# Notebook: Redesigning a Nanobody Against a WGR Domain-Containing Protein

The target is the WGR domain-containing protein from *Anaerostipes hadrus*, possibly one domain of it. Every structure and every outcome below is a computational prediction; none comes from a binding assay.

Target sequence, numbered from its first residue: MLIMLKEEDRVINTQCISEIFIRYDNKKCEYDLICTLNQAVSGCNQKVLGRFESQEDAAAILENIVNQYGRGQRIYKMGKK

Starting nanobody, numbered the same way, without antibody-scheme gaps: QVQLVESGGGLVQAGGSLRLSCAASGSIDNVLMYGWYRQAPGKERELVAAIFVDNDFTYYADSVKGRFTISRDNAKNTVYLQMNSLKPEDTAVYYCAALDQDDFESYWGQGTQVTVSS

Co-folded model of the target and the binder:
Amino acid sequence: MLIMLKEEDRVINTQCISEIFIRYDNKKCEYDLICTLNQAVSGCNQKVLGRFESQEDAAAILENIVNQYGRGQRIYKMGKK
Amino acid sequence: QVQLVESGGGLVQAGGSLRLSCAASGSIDNVLMYGWYRQAPGKERELVAAIFVDNDFTYYADSVKGRFTISRDNAKNTVYLQMNSLKPEDTAVYYCAALDQDDFESYWGQGTQVTVSS
């Protein structure tokens, strides 16, 4: 499945993702939905998929990603555009 | 941008039922998800149930699974929370919120009080 990151003009292939998880960012006081890439890009193997006010919002989004993957969706858009 | 008006809160005995309604208006084309949240005195606000606009996928907190049902009527731009088998621990102010697709910012209703007596 391809995950589209609209604001970055970027697409991530889920076959290149080892995990997706939620992490609290103490600097911004927000919950980040993060993917770990199988290979580092520019010295970083983590990419933020989205930033949320609450952990439960991020968890709901993560469950929707899993649901669409399980339904055989080919493209998931992190933004509506 | 998005305006939300909640209704249907009140006082109910344990084991009873309530149906909350949330009427959405304004710039609703950019809504990713509608959620029902609750906040009890001295506790943090928690997501109770959510419904995704594009595919009607639903999310529930473990504490309400099997008792609460989120749904929406697209013709009325209205989101519902059917609350069954209510418990005293369900007592809270319930908020409707709309999560924006582009920046994941939330727009909040004013809240409606739900009180469950034993």

## Round 1: N30L

N30 sits in CDR1, the first of the nanobody's three variable loops. Its polar side chain has no steady contact with the target. The mutation swaps it for greasy leucine.

The variant ranks about level with the starting design, which remains the best design so far. L30 finds no steady partner either, so the change in chemistry probably has little to act on.

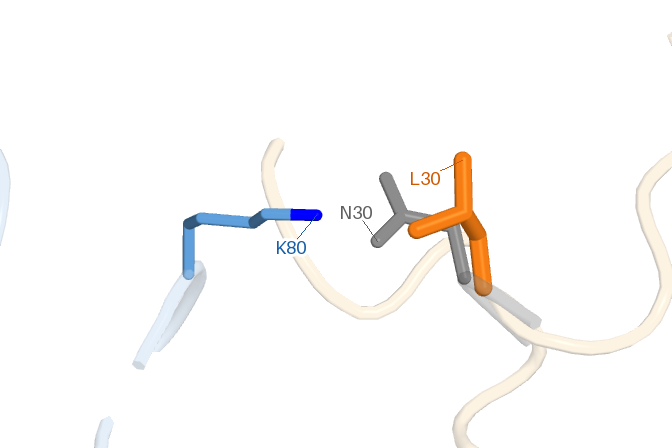
Close-up of N30L, with the old side chain in gray, the new one in orange and target residue K80 in blue. Dashes in these pictures mark polar contacts in a single prediction; the text follows the consensus of the predictions, so the two can differ.

## Round 2: F52H

F52 is in CDR2, the second variable loop. Its aromatic ring rests against A60, I61 and N64 on a target helix. Histidine keeps a ring, but a smaller and more polar one.

This ranks far lower, and F52 stays. The model no longer settles on a reliable placement for the binder, so H52's contacts can't be read. A likely reason is that histidine is a poorer match for the greasy surface of A60 and I61.

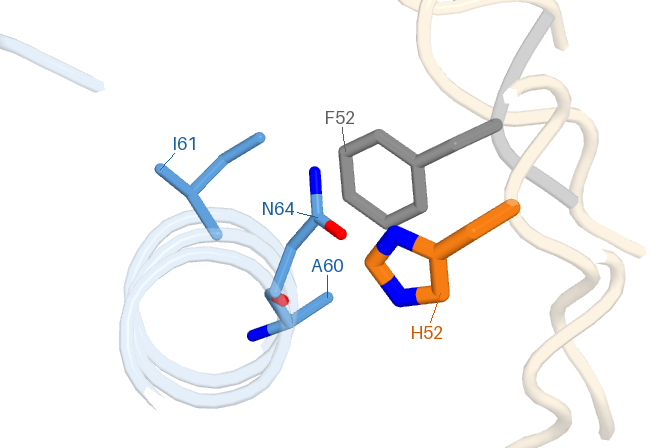
Close-up of F52H, with target residues A60, I61 and N64.

## Round 3: D103P

D103 lies in CDR3, the third variable loop, and makes only marginal contact with the target's R51. Proline removes the acidic charge and stiffens the backbone.

The variant ranks far lower, so D103 is kept. Once again the predicted placement is unreliable. So slight a contact doesn't explain so large a drop; proline's rigidity may disturb the loop itself, though that is an inference.

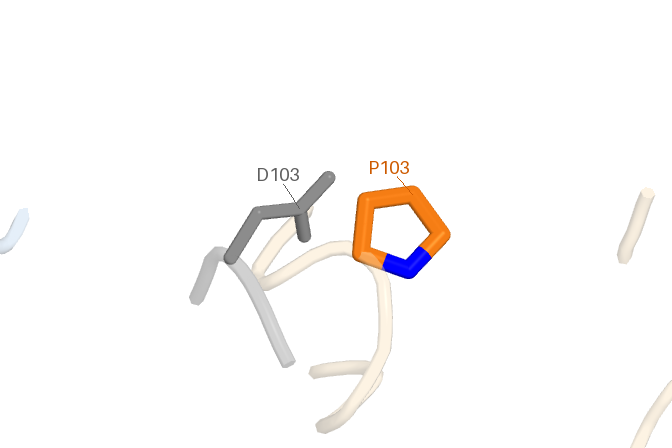
Close-up of D103P, with the variant laid onto the earlier design's pose and no target residue near enough to be drawn.

## Round 4: N55Y

N55, in CDR2, makes a hydrogen bond to the target's N64. Tyrosine is much larger and aromatic, and still carries a polar hydroxyl.

The mutation ranks higher and is carried forward. Y55 packs against N64, Q68 and Y76, and its side chain hydrogen-bonds to the backbone of K77. Elsewhere, the binder's M33 now packs on D57 and A60, and the backbone of L47 bonds to E56. The gain probably reflects tyrosine's greater size, which lets one side chain meet several target residues.

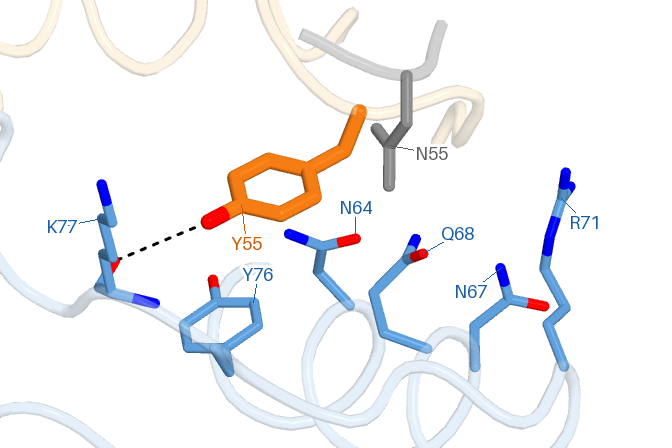
Close-up of N55Y, with target residues N64, N67, Q68, R71, Y76 and K77.

## Round 5: Y55P and D56E

Two neighbors in CDR2 change together. Y55 has the contacts just described. D56 forms a salt bridge with the target's R71, packs on it, and also bonds to it through its backbone. Proline replaces the tyrosine, while glutamate keeps the acid at 56 but lengthens it.

The pair ranks far lower, and neither mutation is kept. P55 retains only packing on Q68, and E56 only the backbone bond to R71. The loss of the aromatic side chain and of the salt bridge both plausibly hurt, but this round can't separate them.

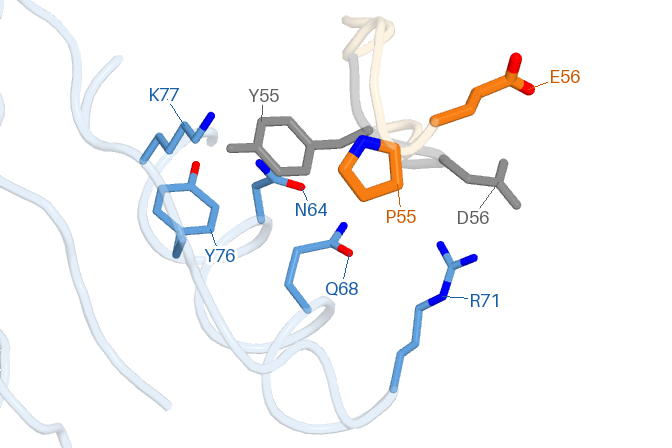
Close-up of Y55P and D56E, with target residues N64, Q68, R71, Y76 and K77.

## Round 6: D29Y

D29, in CDR1, bonds to the target's K80 through its backbone. The mutation trades a small acid for a large aromatic residue.

It ranks about the same as the best design so far, which keeps D29. Y29 makes the same backbone bond, while D102 in CDR3 loses its own to K6. Since the contact at 29 doesn't depend on the side chain, the swap probably matters little.

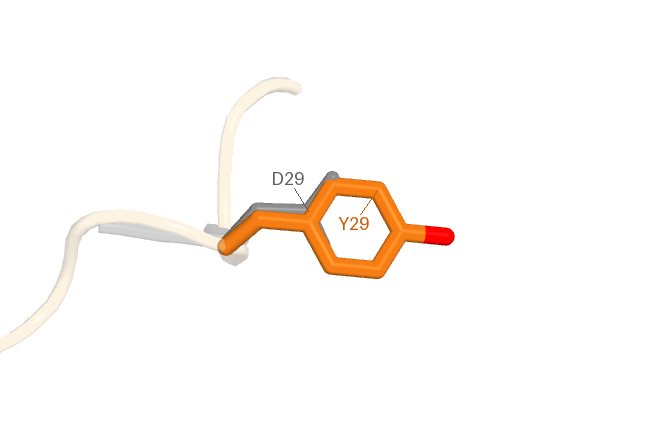
Close-up of D29Y, with no target residue near enough to be drawn.

## Round 7: F57G and D103N

F57, in CDR2, packs on the target's E63, N64 and N67. D103, in CDR3, now grazes K6. Glycine strips the first position of its side chain; asparagine removes the charge from the second.

Together they rank lower, and both are dropped. G57 has no steady contact, and N103 only brushes K80 and K81. The whole binder shifts: Y55 gains a hydrogen bond to N64, but M33 lets go of D57 and A60. Losing the phenylalanine's bulk is a plausible cause, though the paired mutation leaves this open.

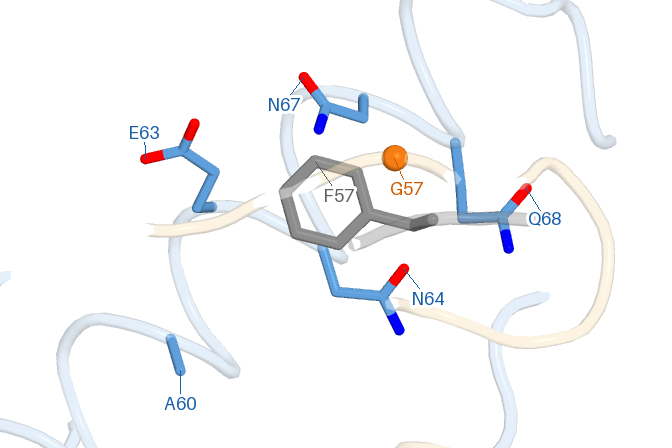
Close-up of F57G, with target residues A60, E63, N64, N67 and Q68.

## Round 8: D102Y and E105K

Both mutations fall in CDR3. D102 bonds to the target's K6 through its backbone, and E105 has no steady contact. Tyrosine puts an aromatic ring at 102, and lysine reverses the charge at 105.

The pair ranks higher and is carried forward. Y102 keeps the backbone bond and packs on K80 and K81, while K105 packs on E53. Nearby, Q101 gains a backbone-to-backbone bond with K80, although D54 loses its salt bridge to that lysine. Placing a positive charge beside acidic E53 makes sense, as does giving the lysines a broad side chain to lie against, but the credit can't be divided.

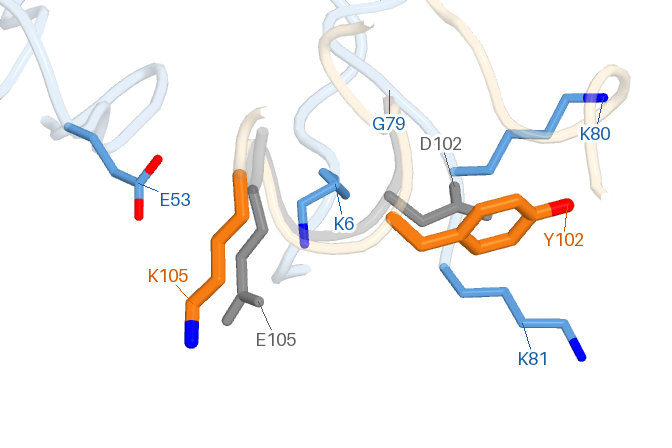
Close-up of D102Y and E105K, with target residues K6, E53, G79, K80 and K81.

## Round 9: Q101G and S106N

Q101 packs on the target's K80 and shares a backbone-to-backbone bond with it. S106 bonds to E53 through its backbone and to D57 through its side chain. Glycine removes the side chain at 101; asparagine is a slightly larger polar residue at 106.

The two together rank higher and join the best design so far. G101 gives up the packing but keeps the backbone bond, and N106 repeats both of serine's bonds. D54 regains its salt bridge to K80, and V31 adds a backbone bond there. Perhaps a bare glycine leaves more room around K80, but the contacts don't settle which mutation helps.

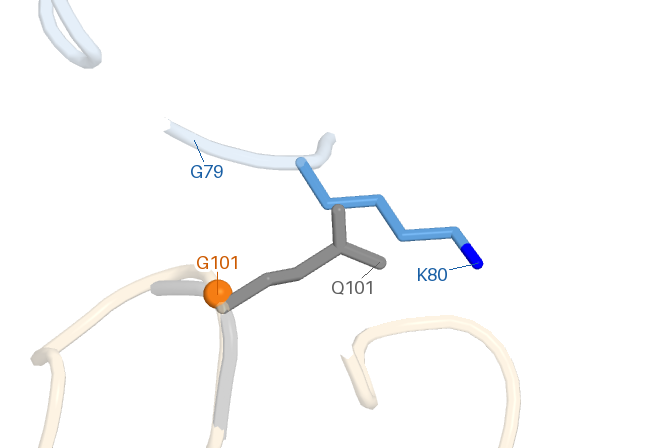
Close-up of Q101G, with target residues G79 and K80.

## Round 10: Y102V

Y102 bonds to K6 through its backbone and packs on K81. Valine is smaller and has neither ring nor hydroxyl.

The variant ranks about level, so Y102 stays. V102 keeps the bond to K6 and packs on K80 instead of K81, while V31 loses its backbone bond to K80. Either greasy side chain can apparently rest against a lysine here, which may be why the ring isn't essential.

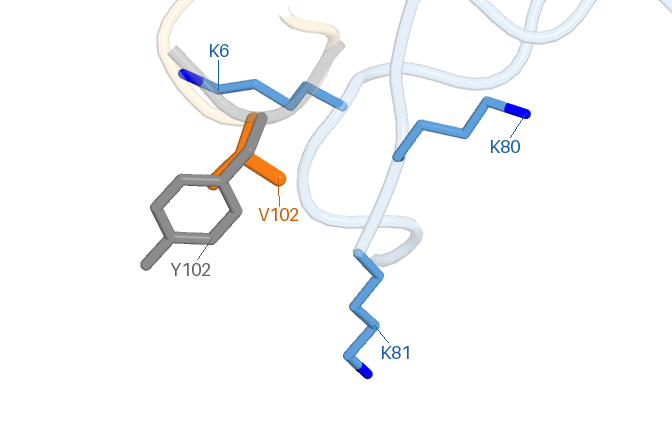
Close-up of Y102V, with target residues K6, K80 and K81.

## Round 11: L32K and F104L

L32, in CDR1, packs on the target's G79 and K80. F104, in CDR3, packs on a wide group: K6, G50, R51, F52, M78 and G79. Lysine brings charge to 32; leucine keeps 104 greasy but not aromatic.

This pair ranks lower and is set aside. K32 makes new contacts, packing on I61 and M78 and bonding to the backbones of K77 and M78. L104, however, holds only K6 and F52. The smaller side chain at 104 is a likely weakness, though K32 may contribute.

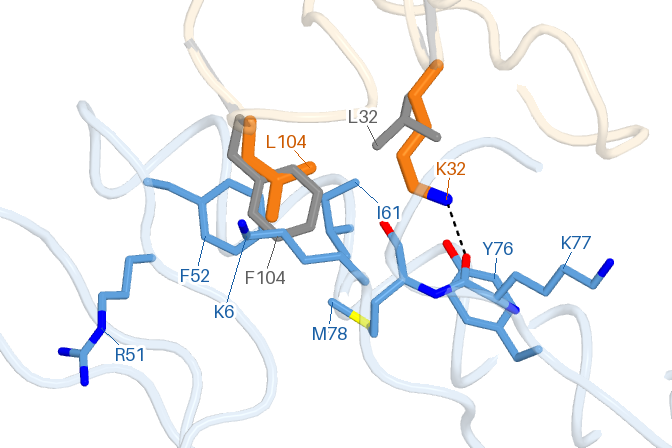
Close-up of L32K and F104L, with target residues K6, R51, F52, I61, Y76, K77 and M78.

## Round 12: Y55G and N106G

Y55 packs on N64, Q68 and Y76 and bonds to the backbone of K77. N106 bonds to D57 through its side chain and to E53 through its backbone. Both become glycine.

The result ranks far lower, and both original residues stay. G55 just grazes R71; G106 keeps the backbone bond to E53 but loses D57. The salt bridge from D56 to R71 also disappears. Two contacting side chains are gone at once, which fits the large drop without showing which matters more.

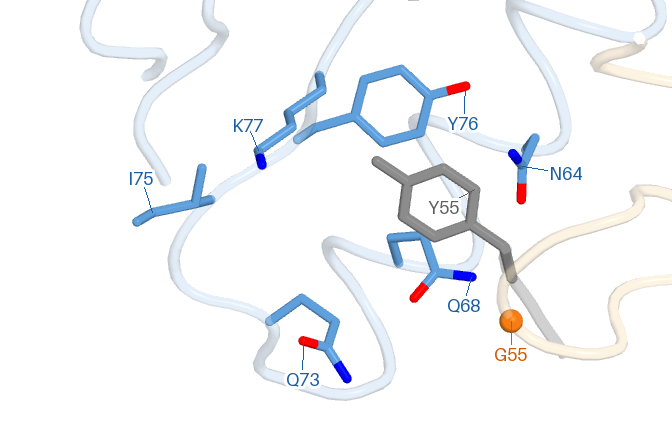
Close-up of Y55G, with target residues N64, Q68, Q73, I75, Y76 and K77.

## Round 13: N106K

Here N106 changes alone, from a neutral polar residue to a positively charged one facing the target's E53 and D57.

It ranks about the same, and N106 is retained. K106 keeps the backbone bond to E53, forms salt bridges with both acids and packs on D57. The charges match, yet the prediction shows no net benefit, and the contacts don't say why.

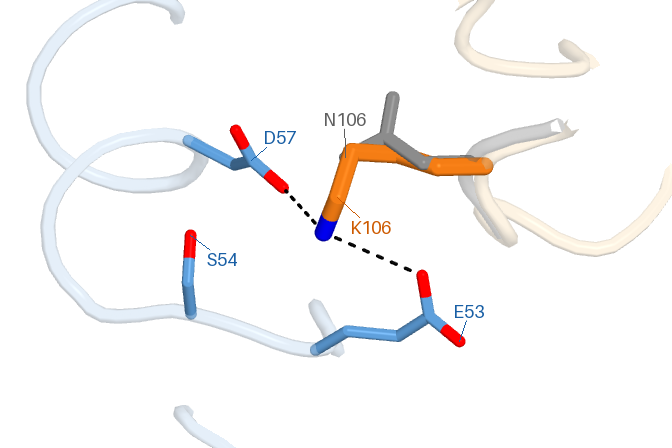
Close-up of N106K, with target residues E53, S54 and D57.

## Round 14: V31E and F57Q

V31, in CDR1, bonds to K80 through its backbone, and F57 packs on E63, N64 and N67. Glutamate adds a negative charge at 31; glutamine puts a polar chain at 57.

The pair ranks lower and is not kept. E31 hardly meets K80. Q57 packs on N64 and N67 and hydrogen-bonds to N67 and Q68, but no longer packs on E63. Those added bonds evidently don't offset the losses, perhaps because the aromatic surface is missing.

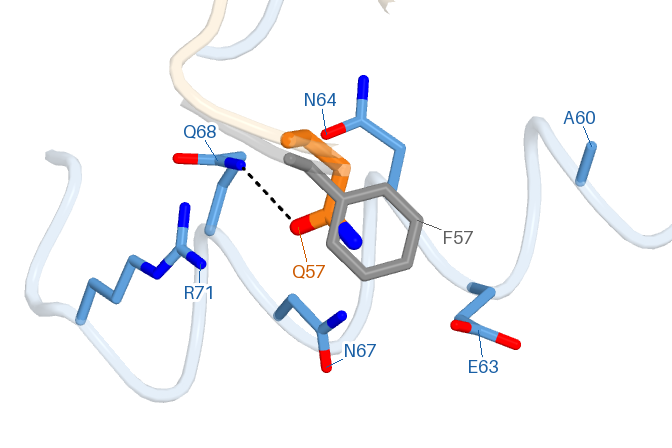
Close-up of F57Q, with target residues A60, E63, N64, N67, Q68 and R71.

## Round 15: F57K

Position 57 changes alone this time. Lysine replaces the phenylalanine's ring with a flexible, positively charged chain near acidic E63.

It ranks lower, so F57 stays. K57 still packs on E63, N64 and N67 and adds a salt bridge to E63. Elsewhere, Y59 loses E63 and F104 loses R51. A well-matched charge seems not to replace the aromatic ring here.

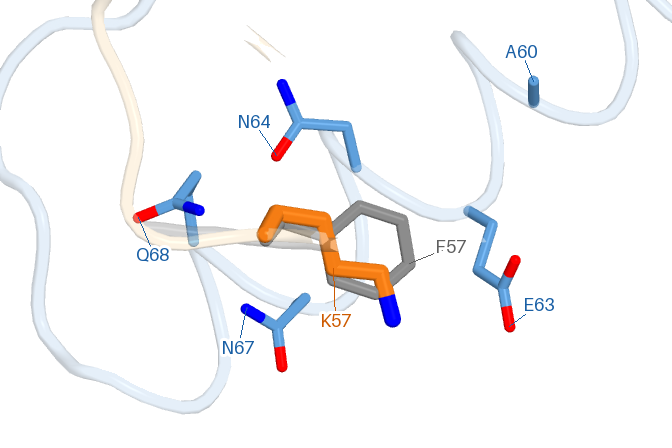
Close-up of F57K, with target residues A60, E63, N64, N67 and Q68.

## Round 16: G101Y and N106H

G101 meets K80 through a backbone-to-backbone bond, and N106 bonds to E53 and D57. Tyrosine adds a large side chain at 101, and histidine a ring at 106.

Together they rank lower, and neither is adopted. Y101 keeps the backbone bond and packs on G79 and K80; H106 bonds to both acids. But V31 and D54 each lose their link to K80, and F104 loses R51. Bulk at 101 may crowd the neighboring contacts, though H106 could share the blame.

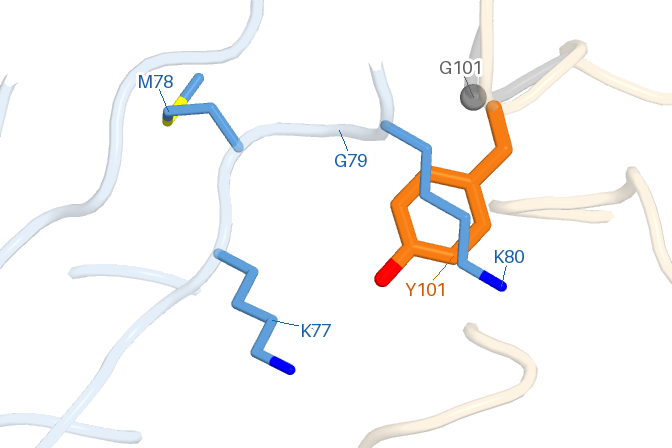
Close-up of G101Y, with target residues K77, M78, G79 and K80.

## Round 17: F52W and F104Y

F52 packs on A60, I61 and N64, and F104 on K6, G50, R51, F52, M78 and G79. Both stay aromatic: tryptophan is larger, and tyrosine adds a hydroxyl.

The double mutant ranks lower, and both phenylalanines remain. W52 repeats the old contacts. Y104 loses G79 but hydrogen-bonds to the backbone of M78, while Y55 stops packing on N64. These small differences don't clearly explain the result.

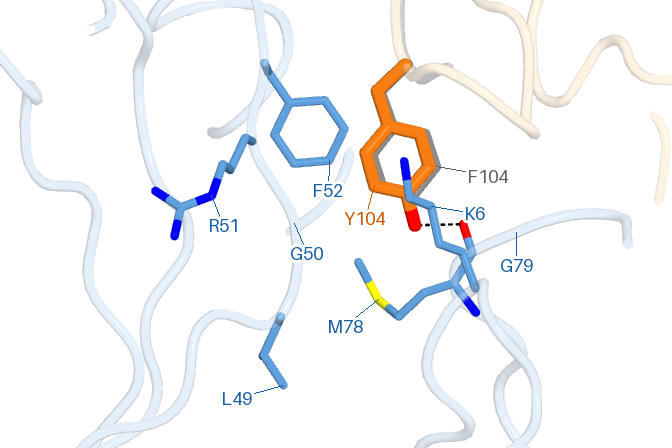
Close-up of F104Y, with target residues K6, L49, G50, R51, F52, M78 and G79.

## Round 18: Y55D and F57Y

Y55 packs on N64, Q68 and Y76 and bonds to K77's backbone; F57 packs on E63, N64 and N67. Aspartate is small and charged, whereas tyrosine preserves the ring at 57 and adds a hydroxyl.

This pair ranks lower, leaving the best design unchanged. D55 hydrogen-bonds to N64 and Q68 but loses Y76 and K77. Y57 keeps all its packing and gains a bond to E63. D56 also loses its salt bridge to R71. The lost aromatic surface at 55 is the likelier problem, but the pairing prevents certainty.

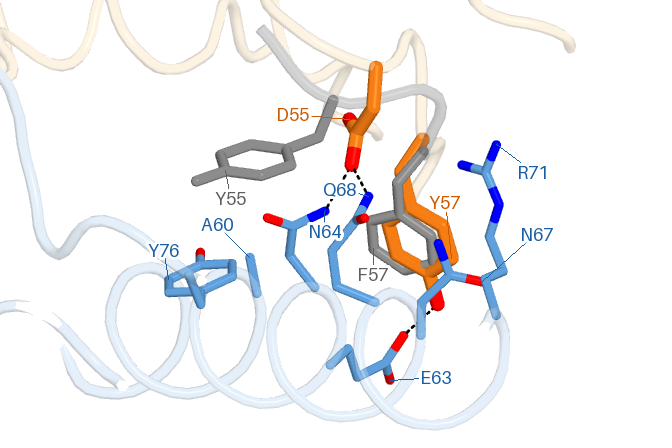
Close-up of Y55D and F57Y, with target residues A60, E63, N64, N67, Q68, R71 and Y76.

## The final design

The best design overall is the one from round 9. It carries N55Y, Q101G, D102Y, E105K and S106N, and ranks far higher than the start, with a confidently predicted interface.

Final nanobody sequence: QVQLVESGGGLVQAGGSLRLSCAASGSIDNVLMYGWYRQAPGKERELVAAIFVDYDFTYYADSVKGRFTISRDNAKNTVYLQMNSLKPEDTAVYYCAALDGYDFKNYWGQGTQVTVSS

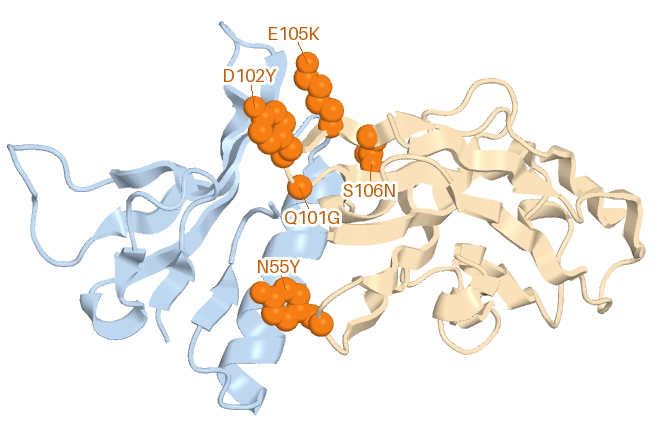
The whole final complex, with the target in pale blue, the binder in pale orange and the side chains that differ from the start as orange spheres.

## What this target wants from a binder

The predictions favor aromatic side chains in CDR2 along the target helix that holds A60, I61, E63, N64 and N67. F52 and F57 fill this role. Histidine at 52 fares very badly, and lysine alone at 57 ranks lower despite its salt bridge. Tyrosine at 55 extends the contact to Q68, Y76 and K77; it improves on asparagine by itself, while proline, glycine and aspartate all fall short in paired tests.

In CDR3, F104 covers the strand residues G50, R51 and F52 and reaches M78 and G79. Leucine and tyrosine there both belong to lower-ranked pairs, so phenylalanine is the safer choice, not a proven need.

Around K80, backbone contacts do much of the work. The predictions lean toward glycine at 101, with the doubt that both tests there were paired. Position 102 accepts tyrosine or valine, and D54 offers K80 an opposite charge. Beside acidic E53 and D57, lysine at 105 belongs to a favorable pair, and 106 takes asparagine or lysine equally well.

What to avoid, as far as these predictions go, is proline at 103, and polar or charged replacements for the CDR2 aromatics, even when they gain new bonds.